Nanobody substitutions against a Mucilaginibacter DUF4905 domain-containing protein

A tryptophan on a strand of the target, a DUF4905 domain-containing protein from Mucilaginibacter, marked the site, offering a nanobody both its ring and its backbone. All structures were models, and all effects on binding were predicted from them rather than measured.

Target sequence: MLILAPHITHKFNGDIWRLDIDEITSTLVLEIRNEKDKMVSFAAVSLPNGLLNFEGYTTPVRWLTGMETAFDGVLLLHHYQSASGPAHKGIIALNVATAGVLWSNYSLAFDHLTINGPVAYNTQMLPKKLSLLNIKTGEVMRPFNAADDGELLKNIKVPRMLSPSQYHGELPTQPYGSMIHYYEHNNFRIVSLHTQDAGVLNQRLYIIKGEDVIYEDLLNAGIQKLQPEAFVLHKNWLICLKNKNELLVFSL

Starting nanobody, numbered sequentially: EVQLVESGGGLVQPGGSLRLSCAASGFTSSINTMAWYRQAPGKGRELVAGINIGGSTSYADSVKGRFTISRDNAKNTLYLQMNSLRPEDTAVYYCAADKKVRFFLGYLWDYWGQGTLVTVSS

Backbone model:
């Protein structure tokens, strides 16, 4: 019997490739890709209220769009210059609450996010000159200043890998393979591990409070290879992927 | 400034070994996922091996058992130990990285190195 229920559960039309968090608004942003259709879309989820702000935002570029970051109510997107290289170009700024386009500028490229906002440069000008932007309007505020504009470090915790013998206590089931994924948050222990039943690999999630399993789920079934971690933590929010396309979020 | 710089490439005879390194600099936060790709002349760029921040690895079938990916978080360096090299391993090898949480080892990485050439020939 499950004692804990997800705060958020949602299936997307495509696989979740990347996530980021706007820590100012507590908004989870997702990059969703449907490889069959060569489509990318973007979604935003309010962590506190547990509601999907929007999903399915796309651009005419269909596949060669990605997310840069989310900050202070804004999601920044870019285009890739080509399928074969990593170069980003252009900035499209979306309201994370509505998907409304706030501004765009195809002469700029994003460089990095600071505690004071995004840093960008004009791709048509040499030498490269870094400027701090107003994320809401896209206007250059001033030159970037390394002493004042420290890089923003996102508070997203990735589970540790442990051998089963390093786990303190009894695991809920016998793991297949040499490693489990583990994270400890206050009095919660979060474990994902693989099992093999009749030659079929599965990936399972356990949420344990004290000595009690308060949630158990089958995150990936019928898989061919061991999978990387399927969860991360932001503050009290446990963010999990199920079947590549389903988001689960727990309030711990 | 974020940079990925590969080294360790060179000319080697079939059956030989090389160790590639990728030094990552300018990162102030943990790099979530790193990978090696390679591109042979006239071919597309293909995944060789990946490793996430938690230590989980993945390998292309063509290199499994011969190549070993590892990372040293203290030195912020990615490695690829290549043993039992074959002429078909000849390629430019590229380091790739993402800071964002990444659940898929496909293409479209945020950071790439400039590459290091590995030539395997008699």
């Amino acid at each position: 019997m499950l004692i804990l229920a997800p705060h958020i559960t949602h299936k997307f039309n495509g696989d979740i490739w990347r996530l980021d968090i706007d820590e100012i608004t507590s908004t989870l942003v997702l990059e969703i890709r449907n490889e069959k259709d060569k489509m990318v879309s973007f979604a935003a989820v309010s962590l506190p209220n547990g509601l999907l702000n929007f999903e399915g935002y796309t651009t005419p570029v269909r596949w060669l769009t990605g997310m840069e970051t989310a900050f202070d109510g804004v999601l920044l997107l870019h285009h890739y210059q080509s399928a074969s290289g990593p170069a980003h170009k252009g900035i499209i700024a979306l309201n994370v609450a509505t998907a409304g386009v706030l501004w765009s500028n195809y002469s700029l490229a994003f460089d990095h996010l600071t505690i004071n906002g995004p840093v960008a440069y004009n791709t048509q000008m040499l030498p490269k000159k870094l400027s701090l932007l107003n994320i809401k309007t896209g206007e250059v505020m001033r030159p970037f200043n390394a002493a004042d504009d420290g890089e923003l470090l996102k508070n997203i915790k990735v589970p540790r890998m442990l051998s089963p013998s390093q786990y303190h206590g009894e695991l809920p089931t016998q793991p297949y393979g040499s490693m489990i994924h583990y994270y400890e948050h206050n009095n919660f222990r979060i474990v994902s591990l693989h099992t093999q039943d009749a030659g079929v690999l599965n990936q399972r999630l356990y949420i344990i409070k004290g000595e009690d399993v308060i949630y158990e789920d089958l995150l990936n079934a019928g898989i061919q290879k061991l999978q990387p971690e399927a969860f991360v933590l932001h503050k009290n929010w446990l963010i999990c992927l199920k079947n590549k396309n389903e988001l689960l979020v727990f309030s711990l | 400034e974020v940079q990925l710089v590969e080294s360790g490439g060179g000319l080697v005879q079939p059956g030989g070994s090389l160790r590639l390194s990728c030094a990552a600099s300018g990162f102030t936060s943990s790099i979530n996922t790193m990978a090696w790709y390679r591109q042979a002349p006239g071919k597309g760029r293909e995944l060789v091996a990946g490793i996430n921040i938690g230590g989980s690895t993945s390998y292309a079938d063509s290199v499994k058992g011969r190549f070993t990916i590892s990372r040293d978080n203290a030195k912020n360096t990615l490695y690829l130990q290549m043993n039992s090299l074959r002429p078909e391993d000849t390629a430019v090898y590229y380091c790739a990285a993402d800071k964002k949480v990444r659940f898929f080892l496909g293409y479209l990485w945020d950071y790439w190195g400039q590459g290091t050439l590995v030539t395997v020939s008699s």

Initially, binder Val101 and Phe103 in CDR3 paired backbones with target Leu19 and Trp17, while CDR1 and CDR2 touched target loops. Below, residues belong to the binder unless marked as the target's.

1. Isoleucine in place of Ser56, with tyrosine in place of Phe103, was predicted to be highly detrimental to binding. Ser56 in CDR2 had hydrogen-bonded to target His181, and Phe103 had rested against target Leu19 and Leu241. The variant could not be placed reliably, leaving the cause unresolved.

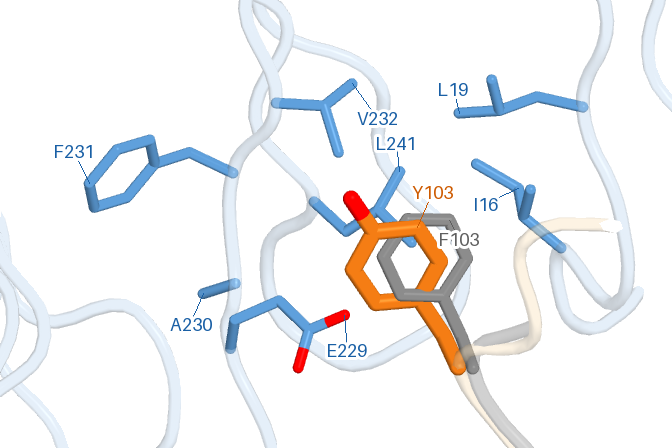
Tyrosine (orange) in place of Phe103 (gray), with target Ile16, Leu19 and Leu241 (blue). Here and below, any dashes link polar atoms that lie close in one sampled model; the discussion ignores those that don't recur across predictions.

2. Introducing tyrosine in place of Gly54 lowered predicted affinity. The ring reached target Val158, but its CDR2 neighbours Asn52 and Ser56 lost their hydrogen bonds to target Glu229 and His181. The added bulk may have displaced the loop.

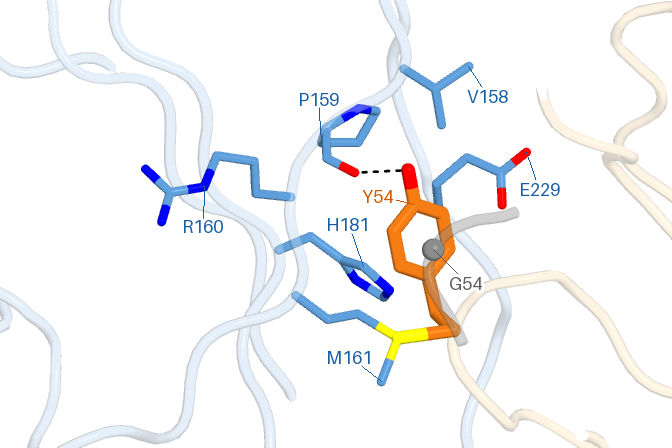
Tyrosine in place of Gly54, with target Val158, Pro159 and Met161.

3. Glutamine in place of Lys99 was predicted to leave the nanobody less able to bind. The CDR3 lysine had formed a salt bridge with target Glu151, whereas neutral glutamine found no lasting partner, suggesting that the charge mattered.

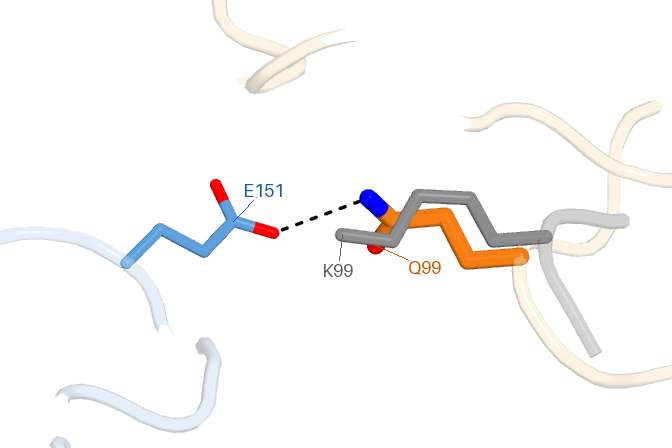
Glutamine in place of Lys99, with target Glu151.

4. Engineered into the baseline, still the starting design, glutamine in place of Phe104 tightened modelled binding. Phenylalanine had leaned on target Trp17. Glutamine kept that contact, reached target Asp15 and Lys244, and hydrogen-bonded to the backbone of target Ile16. An amide apparently suited this partly polar patch, and the variant became the baseline.

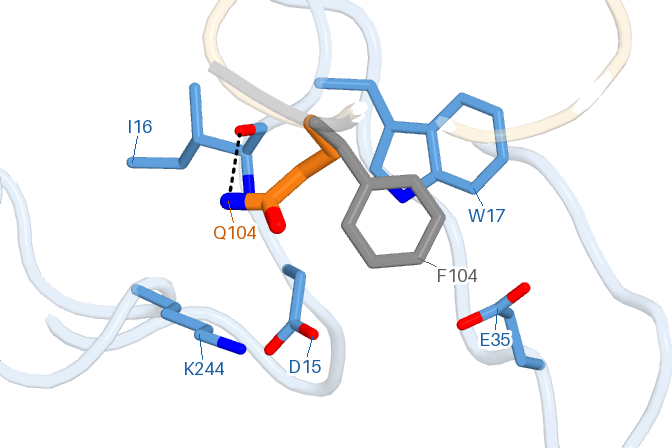
Glutamine in place of Phe104, with target Asp15, Ile16, Trp17 and Lys244.

5. With valine in place of Ser56 and alanine in place of Gln104, binding was expected to decrease relative to the baseline. Valine offered only packing where serine had hydrogen-bonded to target His181 and Glu229, and alanine retained only target Trp17. Losing either polar group could have been responsible.

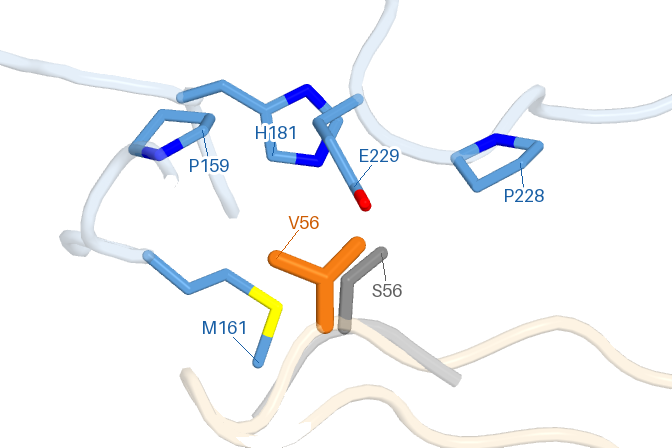
Valine in place of Ser56, with target Met161, His181 and Glu229.

6. Per the model, arginine in place of Val101 probably impaired recognition severely. Arginine gained a salt bridge to target Glu229 but gave up valine's backbone pairing with target Leu19 and contact with target Ile156. A compact, nonpolar side chain that favours strand geometry seemed to fit better.

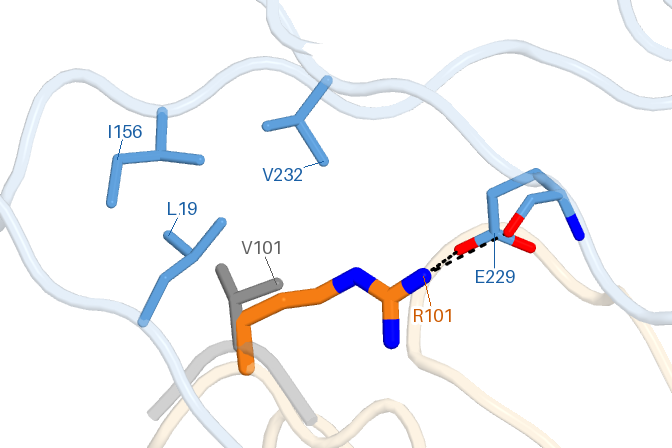
Arginine in place of Val101, with target Leu19, Ile156 and Glu229.

7. Tyrosine in place of Asp98, with tryptophan in place of Gln104, was predicted to harm binding greatly. The pair removed the acid that bridged to target Arg18 and the amide that bonded to target Ile16. No dependable arrangement emerged, so neither substitution could be singled out.

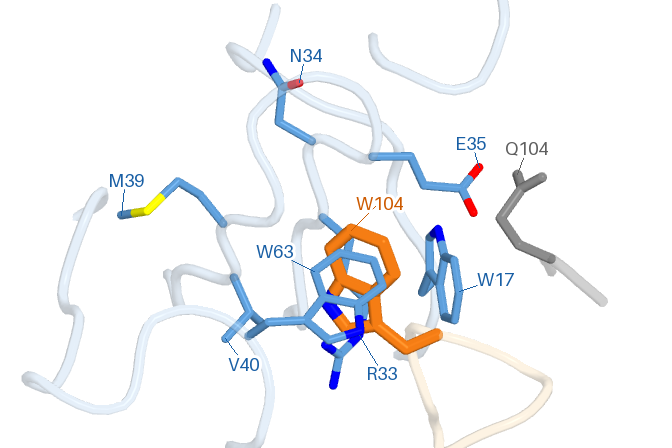
Tryptophan in place of Gln104, laid onto the baseline's pose, with target Trp17, Arg33 and Glu35.

8. Introducing phenylalanine in place of Tyr59 kept predicted affinity about level. This CDR2 position lost its backbone hydrogen bond to target Lys225, while Asp61 gained a salt bridge to that lysine, perhaps compensating. The baseline kept tyrosine.

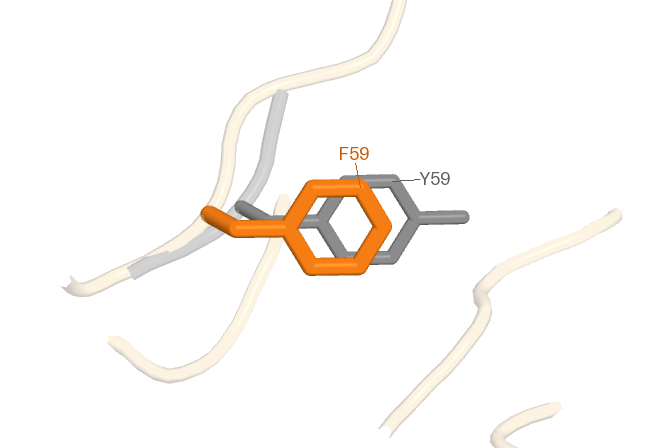
Phenylalanine in place of Tyr59, with no target residue close enough to draw.

9. Tyrosine in place of Phe103, now alone, was predicted to leave the nanobody less able to bind. The ring kept phenylalanine's contacts, but Gln104 lost its hold on target Asp15 and Ile16. The hydroxyl may have sat poorly beside target Leu19 and Leu241, shifting the loop.

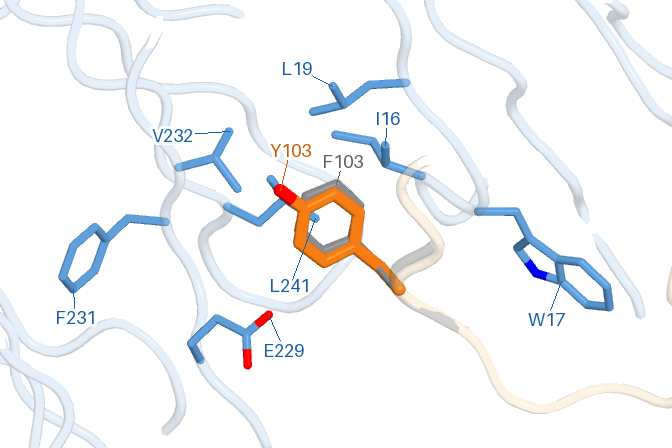
Tyrosine in place of Phe103, with target Trp17, Leu19 and Leu241.

10. Built into the baseline, tryptophan in place of Phe103 tightened computed binding. It preserved the backbone pairing and leucine contacts and added target Ile16, Ile239 and Cys240. Fuller occupation of this hydrophobic pocket apparently outweighed Gln104 again losing target Asp15 and Ile16. Trp103 was carried forward.

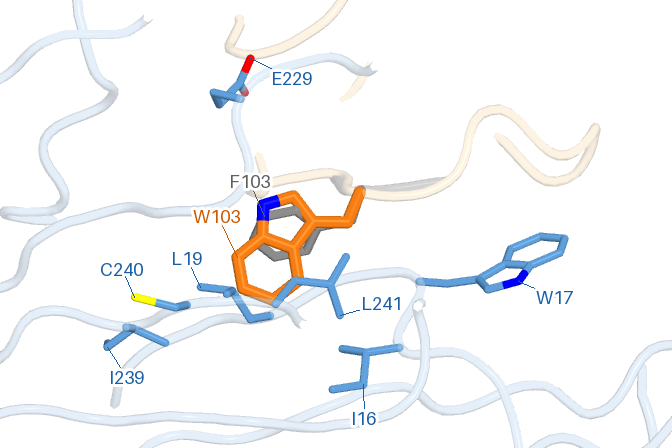
Tryptophan in place of Phe103, with target Ile16, Ile239, Cys240 and Leu241.

11. With leucine in place of Trp103, binding was expected to fall far below the baseline. Leucine still paired with the backbone of target Trp17 but no longer reached target Ile239 or Cys240. The pocket seemed to need size as well as hydrophobicity.

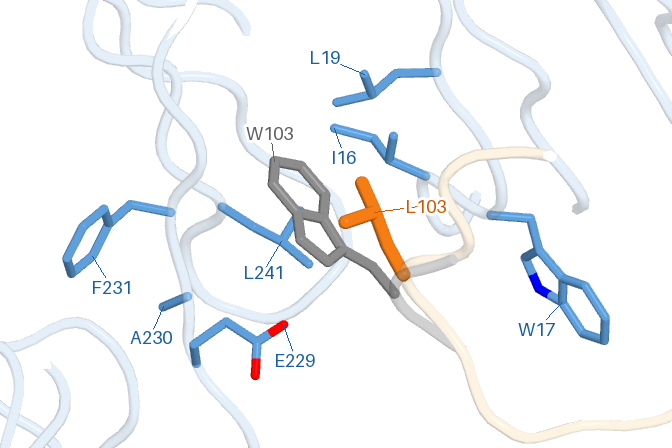
Leucine in place of Trp103, with target Ile16, Leu19 and Leu241.

12. Per the model, phenylalanine in place of both Trp109 and Asp110 probably impaired recognition severely. Position 109, previously peripheral, settled against target Leu64 and Tyr80. Position 110 lost a salt bridge to target Arg18 and hydrogen bonds to target Tyr80 and His88. That polar loss was a plausible cause, though it was never isolated.

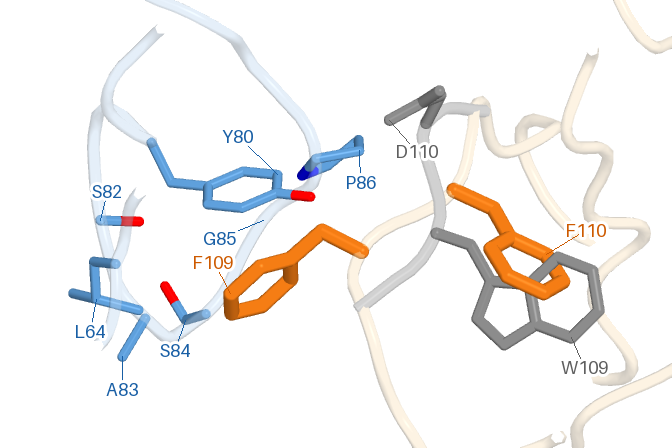
Phenylalanine in place of Trp109 and Asp110, with target Leu64, Tyr80 and Pro86.

13. Phenylalanine in place of Gln104, a reversion, was predicted to be detrimental to binding. The ring touched target Trp17 and Glu35, but glutamine's backbone pairing with that tryptophan and its contact with target Lys244 disappeared. Asp110 also lost its bridge to target Arg18. Glutamine again seemed to seat CDR3 better.

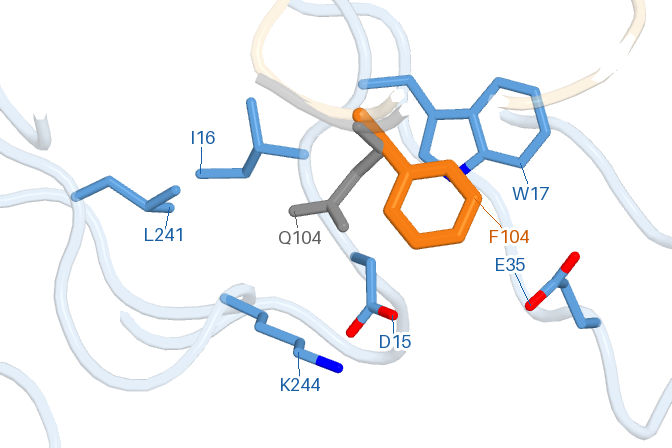
Phenylalanine in place of Gln104, with target Trp17, Glu35 and Lys244.

14. Introducing lysine in place of Ser29 and phenylalanine in place of Leu108 raised predicted affinity. Leucine had touched target Trp63 and Tyr80. Phenylalanine added target Trp17, Arg33, Leu64 and Ala83, and its backbone hydrogen-bonded to target Tyr80 and Ala83. In CDR1, Lys29 kept only the backbone part of serine's bonding to target Glu151. The ring's fit among aromatic residues offered an explanation, although the two effects were not separated. Both substitutions entered the baseline.

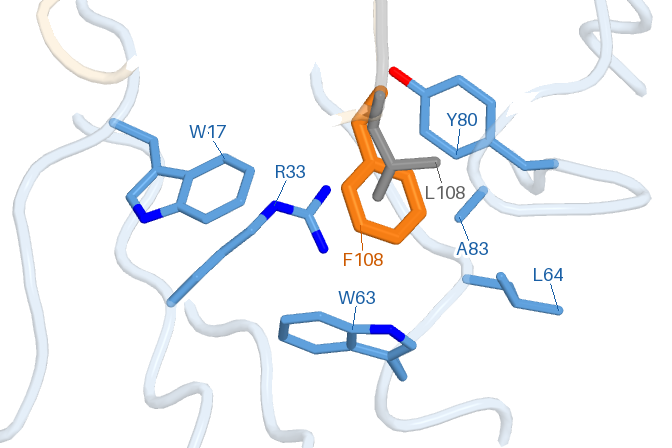
Phenylalanine in place of Leu108, with target Trp17, Arg33, Trp63 and Tyr80.

15. Phenylalanine in place of Trp103, with serine in place of Tyr107, was predicted to leave the nanobody less able to bind. The smaller ring lost target Ile16, Phe231, Ile239 and Cys240, and serine gave up tyrosine's packing against target Ala83 and Ser84. Reduced bulk at either position could have contributed.

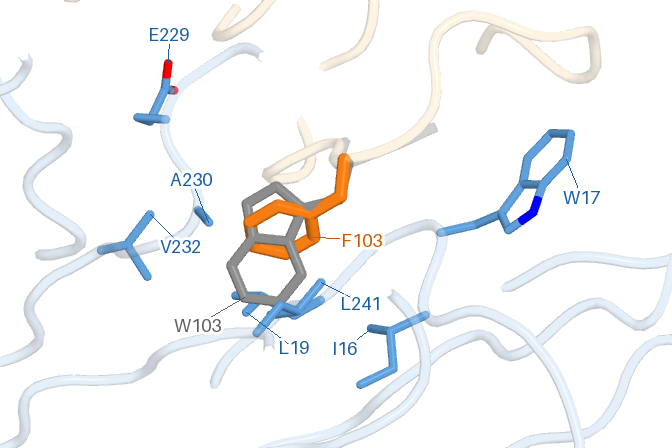
Phenylalanine in place of Trp103, with target Trp17, Leu19 and Leu241.

16. Engineered into the baseline, glutamate in place of Phe108 loosened modelled binding. It still touched target Trp17, Arg33 and Tyr80, but lost target Trp63, Leu64 and Ala83 along with its backbone hydrogen bonds. A carboxylate seemed ill-suited to this largely nonpolar patch, despite the nearby arginine.

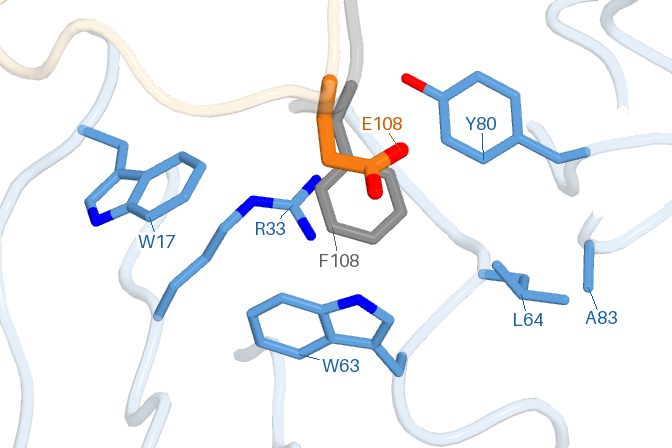
Glutamate in place of Phe108, with target Arg33, Trp63, Leu64 and Tyr80.

17. Per the model, serine in place of Thr28 with histidine in place of Phe108 probably impaired recognition greatly. Serine hydrogen-bonded to target Glu151, which threonine had only grazed, while Lys29 lost its bond there. Histidine bonded to target Arg33 and Tyr80 but shed phenylalanine's other packing. This again suggested a need for a nonpolar ring, although the CDR1 change may have shared the cost.

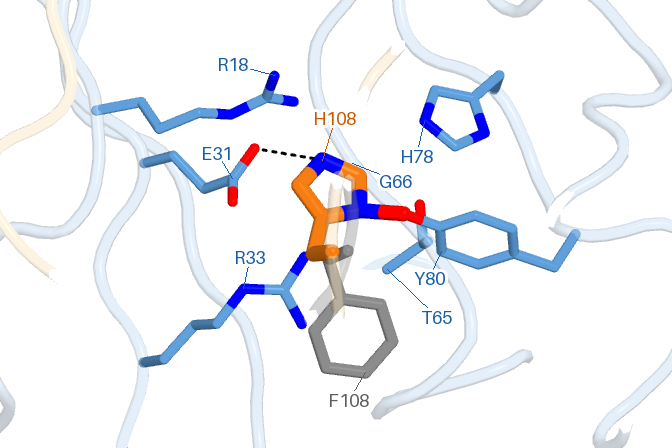
Histidine in place of Phe108, with target Arg18, Arg33 and Tyr80.

Variant 14 was the best design overall and was predicted to bind far better than the start. It carried lysine in place of Ser29, tryptophan in place of Phe103, glutamine in place of Phe104 and phenylalanine in place of Leu108.

Final nanobody: EVQLVESGGGLVQPGGSLRLSCAASGFTKSINTMAWYRQAPGKGRELVAGINIGGSTSYADSVKGRFTISRDNAKNTLYLQMNSLRPEDTAVYYCAADKKVRWQLGYFWDYWGQGTLVTVSS

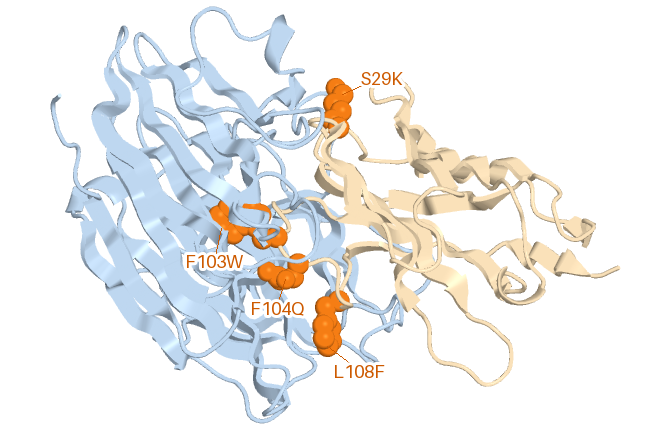
The final complex, with the target pale blue, the binder pale orange and the side chains that differ from the start as orange spheres.

The predictions favoured a CDR3 that paired with the target strand bearing Trp17 and Leu19 and filled the hydrophobic surfaces around it. That meant compact valine at 101, large tryptophan at 103, polar glutamine at 104 and a nonpolar aromatic ring at 108. Around this core they favoured complementary charge: Lys99 facing target Glu151 and, on evidence from paired substitutions only, Asp98 and Asp110 facing target Arg18. In CDR2 they favoured glycine at 54 and, less certainly, a hydrogen-bonding serine at 56, while the hydroxyl of Tyr59 appeared dispensable. They argued against a bulky ring at 54, a long charged side chain at 101, a smaller or hydroxyl-bearing residue at 103, and a polar or acidic one at 108.